Engineer: The site is a largely nonpolar stretch of helix running into a loop, so a binder has to fit against small side chains and find partners for exposed backbone. The target is a MarR family transcriptional regulator from Alphaproteobacteria, and the binder is a nanobody.

Target: MPYRLATASAAVSRLIARAYEDRFGLTIPQWRLMSVLAEGPLTQHTAVTRTAMDKVRVSRAAQELVVRRLVARTTVRSDRRSHTLELTAAGRRLFAEIAPLALAYEATLLAGLAPSEVATFKRLLDHLETAAIQLAGGETISPP

Starting nanobody: EVQLVESGGGLVQAGGSLRLSCVASGIILRDHILAWYRQPPGNERDWVATIALELIRYADSVKGRFTVSRDNAKNTLYLQMNSLEPEDTATYYCWDQNNDIWGQGTLVTVSS

Predicted starting complex, target first:
């Protein structure tokens, strides 16, 4: 199972990257970071979790996007070791330009599948991810 | 009223060609995700092809024989069908995924 997920994820990521790499000069890590920030500002810690990238990759992608003035980074006043990441106005405009292209690649990839099959596939991926995170964390929620 | 209307179906001998058209009214198809489906007699509706922006994907059974194109000025989706086989006999439908709207279909019959 893990090998199949890794190879499928790589193939999908490479296909969707055609929406933004050549025309817009974004890498896969940069696009992932922009995508999670599209919903609002995040701490770098939360961005690591939501992008499923390690800290180094998130930090590098963030710095590259800051240099391009697509992302703003600010230090959290109460904790100078923490940073908040946010799309700039230019970053939001670029995201809005690319997102329809990325969705078109996704629609083409999923073409021929029934809507119920797509919904089931998404649900199963969510289940697997949630279960893996919970087991890896070892955390238990005590009953009230 | 929003409509998709397919045309260009008919009877053709195996090895022949047909060009189907899907004309939209009440909506603009530019930048929409559009597809062709077909329903063989007595069977379920099968995916044929999808066009999204510049991307086109075909079912394996029609790849190399069918070509999808779009004319935004005429608000029309096309399906060029070459090297037709009896197994291509079906009612062909166009679909606008953005609005979840189907055409009424056009019958294609391929005789041996």
């Amino acid at each position: 199972m893990p090998y199949r997920l890794a190879t499928a994820s790589a193939a999908v990521s490479r296909l969707i990257a055609r929406a933004y790499e050549d025309r817009f000069g974004l890498t896969i890590p940069q696009w992932r970071l922009m995508s999670v920030l599209a919903e609002g500002p995040l701490t770098q810690h939360t961005a690591v979790t939501r992008t499923a990238m390690d800290k180094v990759r998130v930090s590098r992608a963030a710095q590259e996007l800051v240099v391009r003035r697509l992302v703003a980074r600010t230090t959290v006043r109460s904790d100078r070791r923490s940073h908040t990441l946010e799309l700039t106005a230019a970053g939001r405009r670029l995201f809005a330009e690319i997102a329809p292209l990325a969705l078109a690649y996704e629609a083409t990839l999923l073409a021929g599948l029934a809507p119920s099959e797509v919904a089931t596939f998404k649900r199963l991926l969510d289940h697997l991810e949630t279960a893996a995170i919970q087991l890896a964390g070892g955390e238990t929620i005590s009953p009230p | 009223e929003v409509q998709l209307v397919e045309s260009g179906g008919g009877l053709v001998q195996a090895g022949g060609s047909l060009r189907l058209s899907c004309v939209a009214s009440g909506i603009i198809l530019r930048d929409h995700i559009l597809a062709w489906y077909r329903q063989p007699p007595g069977n379920e509706r099968d995916w044929v092809a999808t066009i999204a922006l510049e991307l086109i994907r075909y079912a394996d059974s029609v790849k190399g024989r069918f070509t999808v194109s779009r004319d935004n000025a005429k608000n029309t989706l096309y399906l060029q069908m070459n090297s037709l086989e009896p197994e291509d006999t079906a009612t062909y439908y166009c679909w606008d995924q953005n609005n979840d709207i189907w055409g009424q279909g056009t019958l294609v019959t391929v005789s041996s």

Where do they meet?

Analyst: All structures and binding outcomes here are computed, not measured. Numbering runs sequentially along each chain, without an antibody scheme. The binder's CDR2 loop supplies most contacts: Thr50 meets target Ala111, Ala52 meets target Ala104, Leu53 covers target Leu101 and Ala104, and Leu55 lies against target Tyr105 and Thr108. Binder Arg57 rests on target Thr108 and hydrogen-bonds to the backbone of Thr108, Leu109 and Ala111. CDR1's Ile33 touches target Ala107, and framework Trp47 covers target Ala111 and Gly112.

Engineer: Assume Leu55Val is introduced in the binder's CDR2. Is binding predicted to drop?

Analyst: No, it is predicted to rise sharply, and this becomes the template. Valine keeps target Tyr105 and Thr108 and adds Ala104. Binder Leu53 also gains target Pro100, and binder Glu54 gains target Leu101. The shorter side chain may let the loop settle closer to the helix.

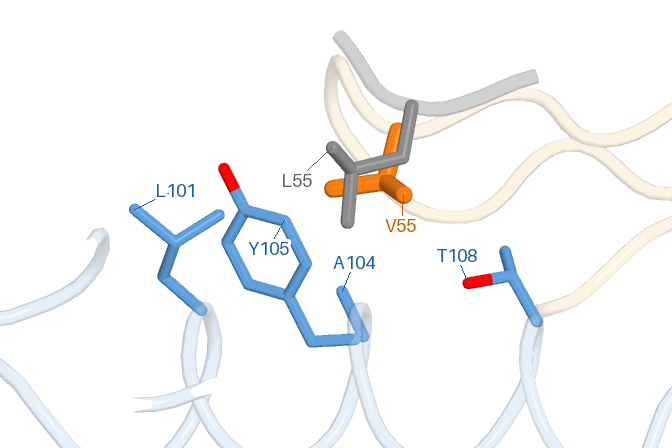
Leu55Val beside target Leu101, Ala104, Tyr105 and Thr108, with the old side chain gray, the new one orange and target residues blue. Here and below, any dashes link polar atoms that lie close in one sampled model; the text counts only contacts that most of the models share.

Engineer: Is the binder improved by Ile33Met, Glu54Tyr, Ile56Thr and Arg57Val together?

Analyst: It appears not; predicted binding is far worse, and no reliable pose emerges. Valine cannot reproduce arginine's hydrogen bonds to the target backbone, which may matter, but any of the four changes could contribute.

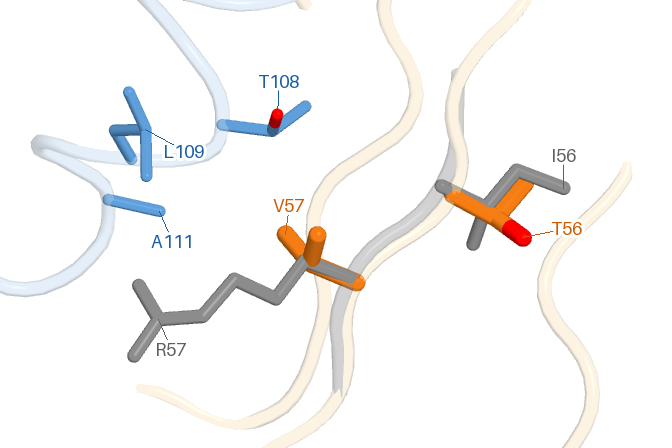
Arg57Val and Ile56Thr overlaid on the earlier pose, near target Thr108, Leu109 and Ala111.

Engineer: How does Glu54Asp fare against the template?

Analyst: It is predicted to fare worse. Glutamate lies against target Leu101, whereas aspartate forms a salt bridge with target Arg18 and both touches and hydrogen-bonds to Tyr105. Binder Ile33 gains target Ala104, binder Val55 loses it, and binder Leu53 trades target Pro100 for Tyr105. These contacts look attractive and do not explain the decline.

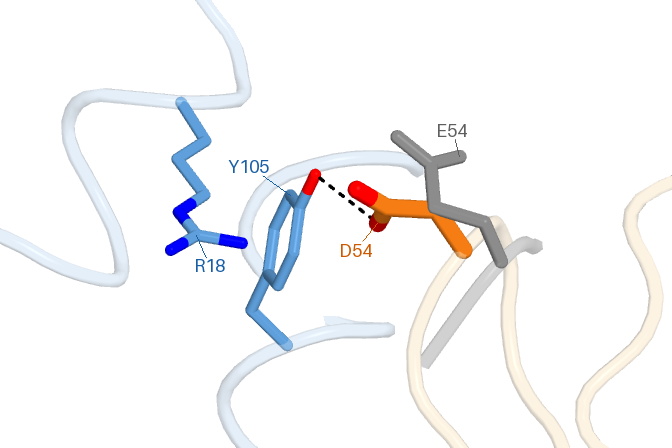
Glu54Asp near target Arg18 and Tyr105, with the old binder overlaid on the new pose.

Engineer: Does Arg57Lys favour or disfavour binding?

Analyst: It disfavours binding in the prediction. Lysine keeps the contact with target Thr108 and the backbone bond to Ala111, but loses those to Thr108 and Leu109. Arginine's broad guanidinium group probably spans these carbonyls more easily in this template.

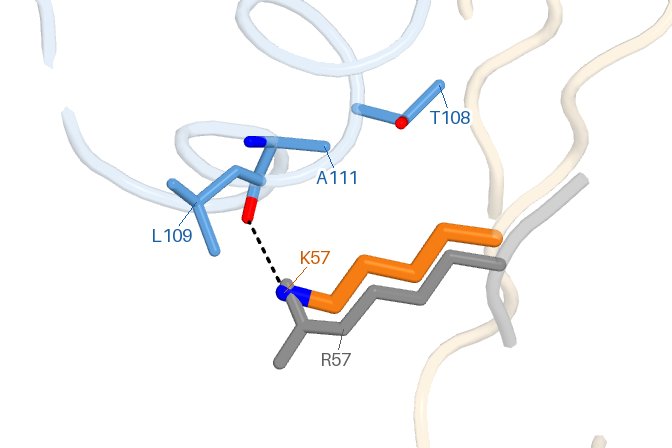
Arg57Lys beside target Thr108, Leu109 and Ala111.

Engineer: How does Ile56Ala, also in CDR2, look for binding?

Analyst: Poor; predicted binding deteriorates. Both side chains only graze target Thr108, so the contacts offer no explanation.

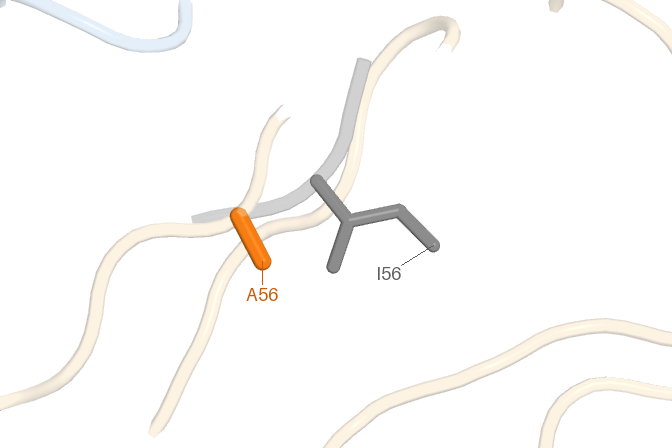
Ile56Ala, with no target residue near enough to be drawn.

Engineer: Assume Glu54Asp, Ile56Ala and Arg57Lys are combined with Ile33Val. Is binding predicted to drop?

Analyst: No, it is predicted to rise, and all four enter the template. Binder Val33 touches target Ala104 as well as Ala107, and binder Asp54 again engages target Arg18 and Tyr105. Binder Lys57 now lies against target Thr108 and Ala111 and bonds to the backbone of Leu109 and Ala111, while binder Ala56 stays peripheral. Binder Thr50 gains target Thr108, binder Leu53 trades target Pro100 for Tyr105, and binder Val55 loses target Ala104.

Three of these changes are unfavourable singly, so their effects seem to depend on their surroundings. Val33 may help the loop sit differently, but this step does not isolate it.

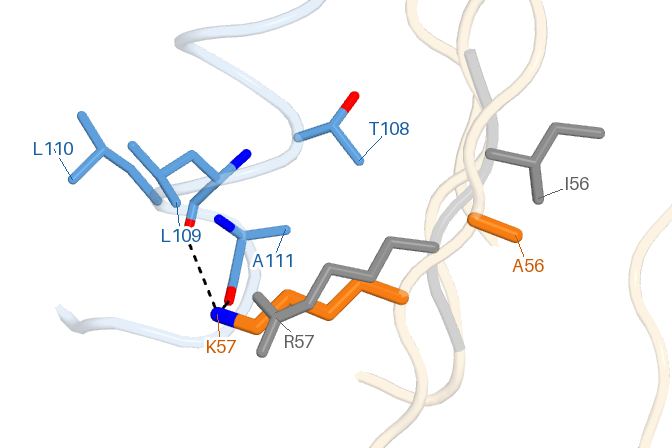
Arg57Lys and Ile56Ala near target Thr108, Leu109, Leu110 and Ala111.

Engineer: Is the binder improved by restoring the original CDR2 with Asp54Glu, Val55Leu, Ala56Ile and Lys57Arg?

Analyst: It appears not; predicted binding worsens greatly. Binder Glu54 keeps target Tyr105 but loses the Arg18 salt bridge, and binder Thr50 and Ile56 fall away from target Thr108. Binder Leu55 adds target Leu15, and binder Arg57 regains the backbone bond to target Thr108, apparently without compensating. Val33, the only remaining difference from the start, is evidently not enough alone.

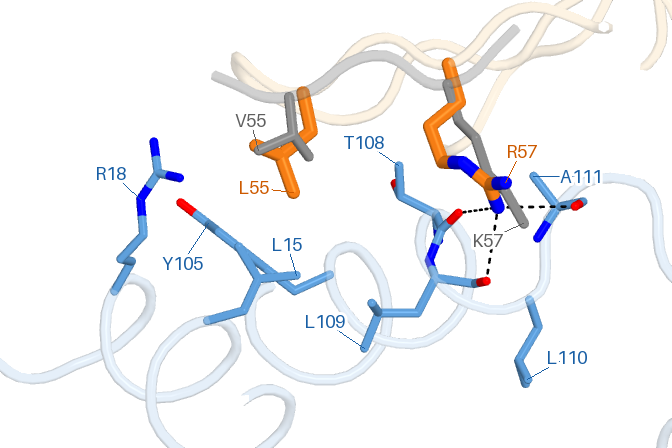
Lys57Arg and Val55Leu with target residues including Leu15, Tyr105, Thr108 and Ala111.

Engineer: How does Asp54Met compare with the template?

Analyst: It is predicted to fare far worse, with no dependable pose. Methionine lacks the carboxylate that engages target Arg18 and Tyr105, which suggests that this template relies on those polar contacts.

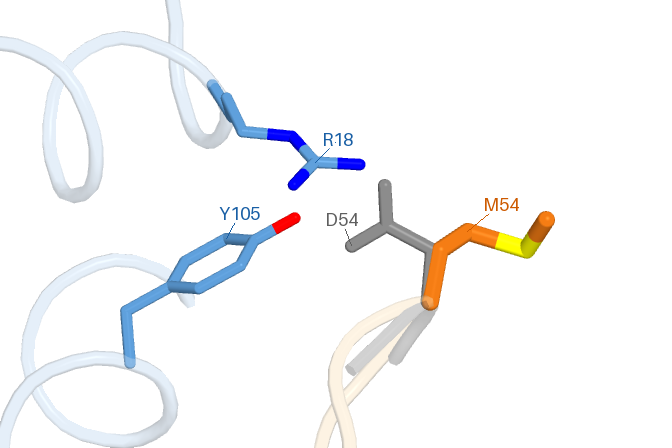
Asp54Met near target Arg18 and Tyr105.

Engineer: Comment on whether Val33Ile with Asp54Glu favours or disfavours binding.

Analyst: The pair strongly disfavours predicted binding. Binder Ile33 loses target Ala104, and binder Glu54 leaves target Arg18 and Tyr105 for Leu101. Binder Leu53 shifts from target Tyr105 back to Pro100, and binder Thr50 loses target Thr108. Each change adds just one carbon, yet together they seem to alter how the binder sits.

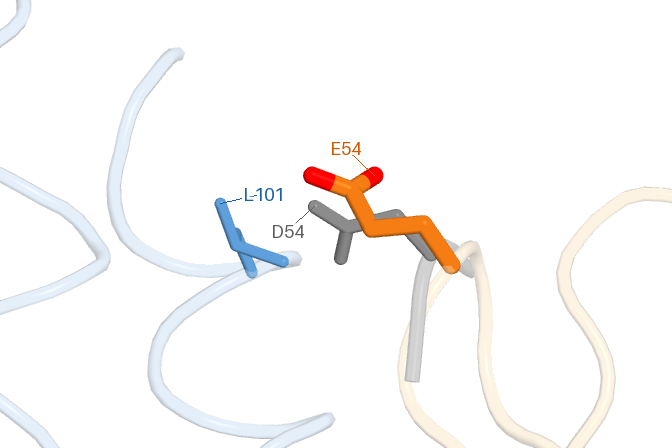
Asp54Glu near target Leu101, with the old binder overlaid on the new pose.

Engineer: How does Thr50Arg with Ala56Val look?

Analyst: Very poor; predicted binding falls steeply, and the binder's placement is uncertain. Binder Thr50 fits against target Thr108 and Ala111, where a long, charged arginine may lack room. A contribution from valine at the peripheral position 56 cannot be excluded.

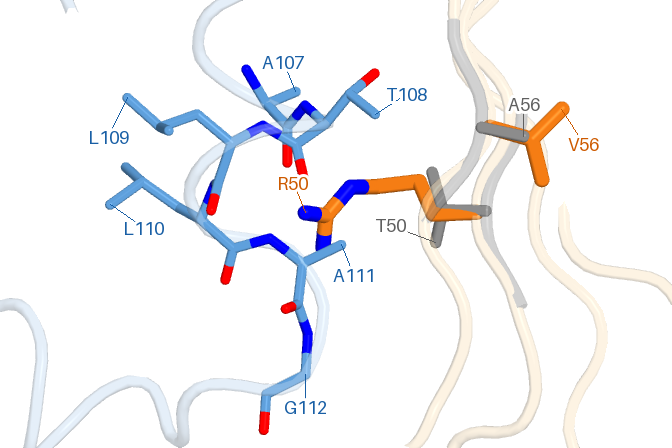
Thr50Arg and Ala56Val overlaid on the earlier pose, along target Ala107 through Gly112.

Engineer: Assume Asp31Thr in CDR1 and Asp54Gly in CDR2 are introduced. Is binding predicted to drop?

Analyst: Yes, it is predicted to drop a long way. Threonine preserves aspartate's contact with target Leu101, but glycine gives up target Arg18 and Tyr105, and binder Lys57 no longer rests on target Thr108. The missing carboxylate at 54 is the likelier cause, though the changes are not separated.

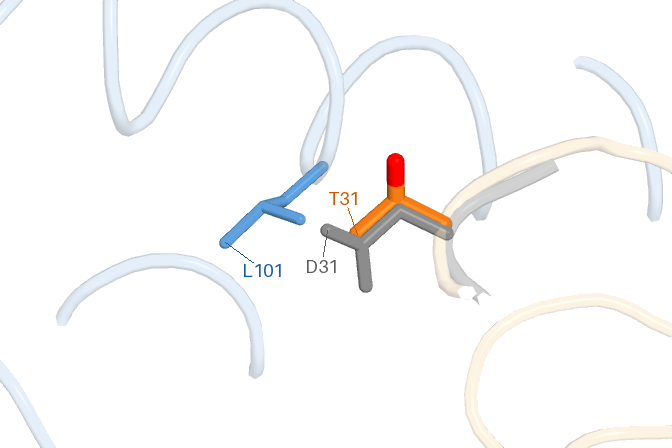
Asp31Thr beside target Leu101.

Engineer: Is the binder improved by Asp31Ser alone?

Analyst: It appears not; predicted binding is about the same, and the template stays. Serine loses steady contact with target Leu101, so that contact probably contributes little.

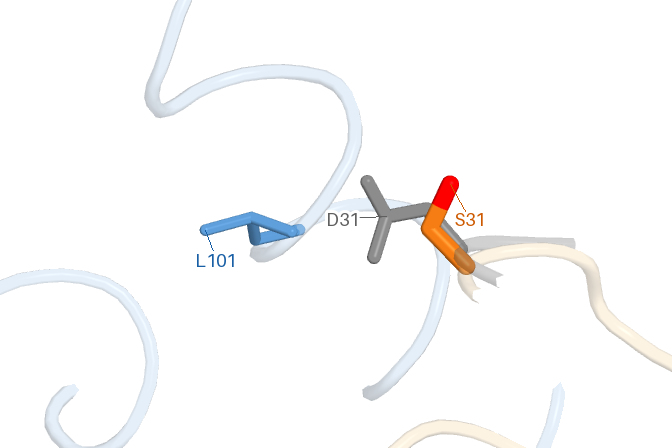
Asp31Ser near target Leu101.

Engineer: How does a variant with Asp31Asn, Asp54Asn, Val55Arg and Lys57Ala fare?

Analyst: Far worse in the prediction, with no trustworthy pose. It removes the charge paired with target Arg18 and the amine bonded to the target backbone, and it puts a bulky cation where valine meets target Tyr105 and Thr108. Any of these could hurt.

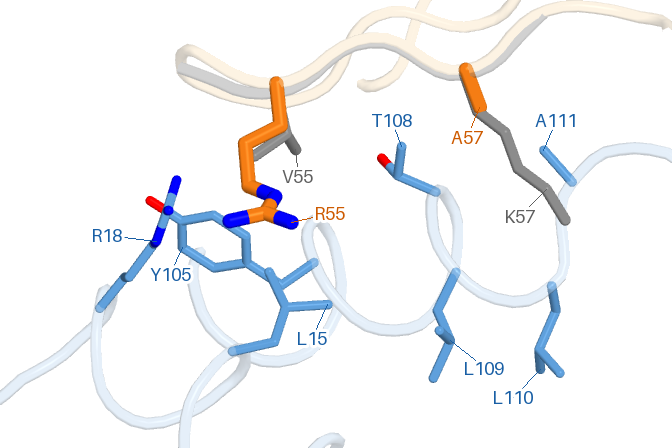
Lys57Ala and Val55Arg overlaid on the earlier pose, with target residues including Arg18, Tyr105, Thr108 and Ala111.

Engineer: Does Asp31Ser with His32Asn, both in CDR1, favour or disfavour binding?

Analyst: It favours predicted binding, and both changes join the template. Binder Ser31 only brushes target Pro100, Leu101 and Ala104, and binder Ala52 eases away from target Ala104. Since Asp31Ser alone is neutral, His32Asn appears to make the difference, at least alongside serine. Neither histidine nor asparagine there holds a steady target contact, so the reason is unclear.

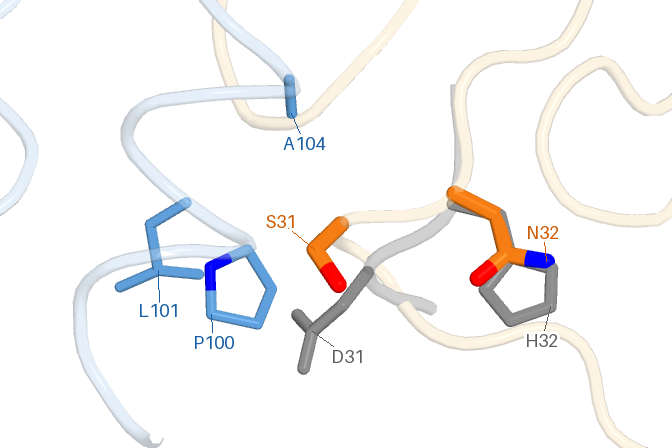
Asp31Ser and His32Asn near target Pro100, Leu101 and Ala104.

Engineer: How does Leu53Trp in CDR2 look for binding?

Analyst: Very poor; predicted binding deteriorates greatly. Leucine spans target Leu101, Ala104 and Tyr105, while tryptophan retains only Leu101. Binder Ala52 regains target Ala104, but binder Asp54 and Lys57 lose their packing against target Tyr105 and Ala111, respectively. The rigid indole is probably too large for this patch.

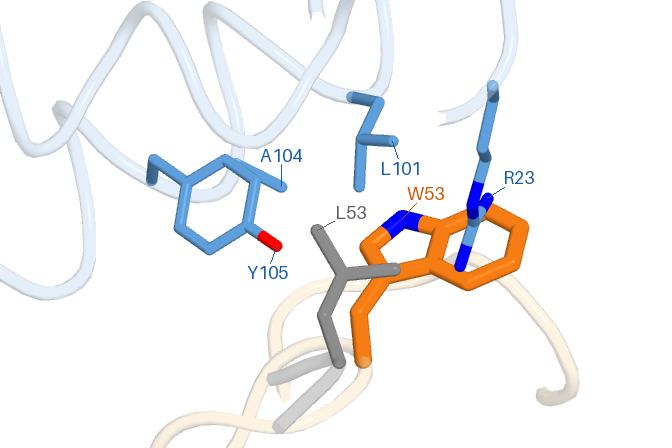
Leu53Trp near target Arg23, Leu101, Ala104 and Tyr105.

Engineer: Assume Leu53Val, Asp54Ala and Val55Pro are introduced, with Gln97Arg in CDR3. Is binding predicted to drop?

Analyst: Yes, a large drop is predicted, and no clear pose emerges. All three binder residues that meet target Tyr105 are replaced, alanine cannot form the salt bridge, and proline may distort the loop. Binder Gln97 only skims target Ala107, and its replacement's share is unknown.

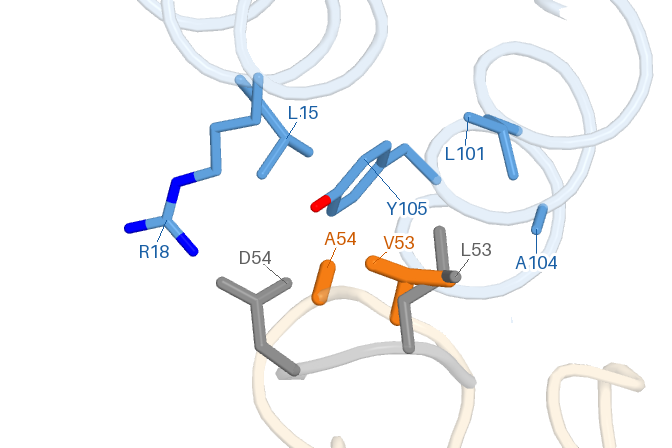
Leu53Val and Asp54Ala overlaid on the earlier pose, with target residues including Arg18, Leu101, Ala104 and Tyr105.

Engineer: Is the binder improved by Ala52Arg in CDR2?

Analyst: It appears not; predicted binding is far worse, and the complex cannot be modelled with confidence. Alanine makes only glancing contact with target Ala104 and Thr108, but light contact need not mean spare room. Arginine probably crowds the helix or buries an unpaired charge.

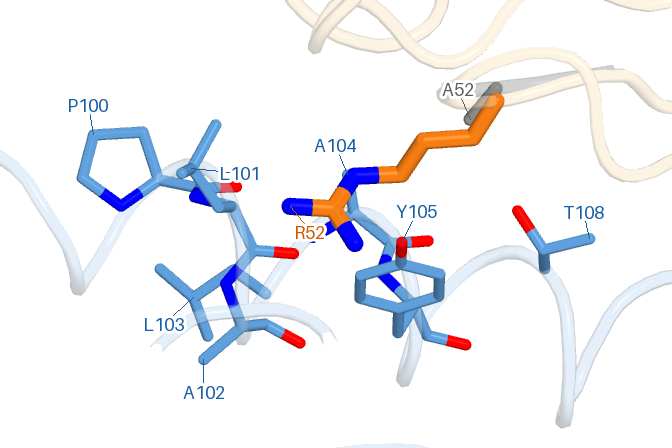
Ala52Arg overlaid on the earlier pose, near target Pro100 through Tyr105 and Thr108.

Engineer: How do Val33Glu, Thr50Leu, Ala52Pro and Asp54Asn together fare against the template?

Analyst: They are predicted to fare far worse, without a reliable pose. Glutamate brings charge to where valine meets target Ala104 and Ala107, leucine adds bulk by target Thr108 and Ala111, proline constrains the loop, and asparagine removes the charge facing target Arg18. The step cannot distinguish these possible causes.

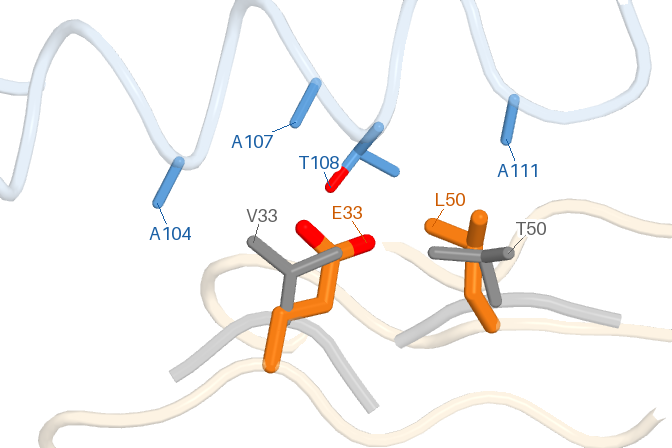
Val33Glu and Thr50Leu overlaid on the earlier pose, near target Ala104, Ala107, Thr108 and Ala111.

Engineer: Which design is best overall?

Analyst: The template carrying Asp31Ser, His32Asn, Ile33Val, Glu54Asp, Leu55Val, Ile56Ala and Arg57Lys. It is predicted to bind far better than the start, with a confidently modelled interface.

Final nanobody: EVQLVESGGGLVQAGGSLRLSCVASGIILRSNVLAWYRQPPGNERDWVATIALDVAKYADSVKGRFTVSRDNAKNTLYLQMNSLEPEDTATYYCWDQNNDIWGQGTLVTVSS

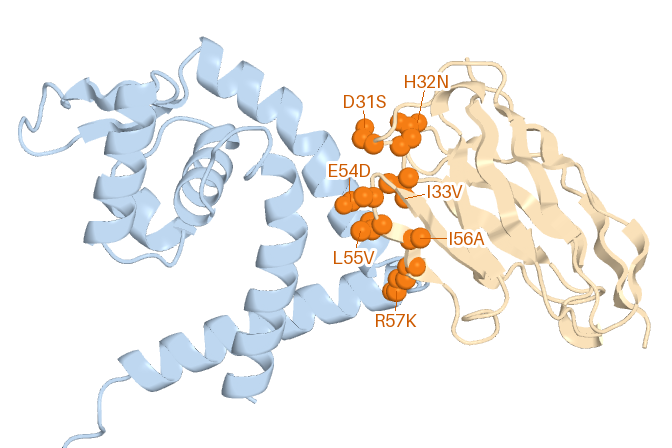
The whole final complex, with the target pale blue, the binder pale orange and side chains that differ from the start as orange spheres.

Engineer: What does this target want from a binder?

Analyst: The predictions favour compact side chains along the helix: binder Val33 on target Ala104 and Ala107, binder Thr50 on target Thr108 and Ala111, binder Leu53 across target Leu101, Ala104 and Tyr105, and binder Val55 on target Tyr105 and Thr108. The framework's aromatic Trp47 covers target Ala111 and Gly112.

They also favour polar anchors beside that patch: a short acid at binder 54 for target Arg18 and Tyr105, and a long, positive hydrogen-bond donor at 57 for the backbone of target Leu109 and Ala111. Asp54 and Lys57 are favoured as a set with Val33 and Ala56, although each lowers predicted binding when introduced alone. Ser31 with Asn32 helps despite making little contact.

The predictions argue against extra bulk at binder 52, 53 and 55, and against replacing Asp54 once that set is in place. Larger residues at 50, charge at 33 and loss of the donor at 57 also look unfavourable, though that evidence comes only from combined changes.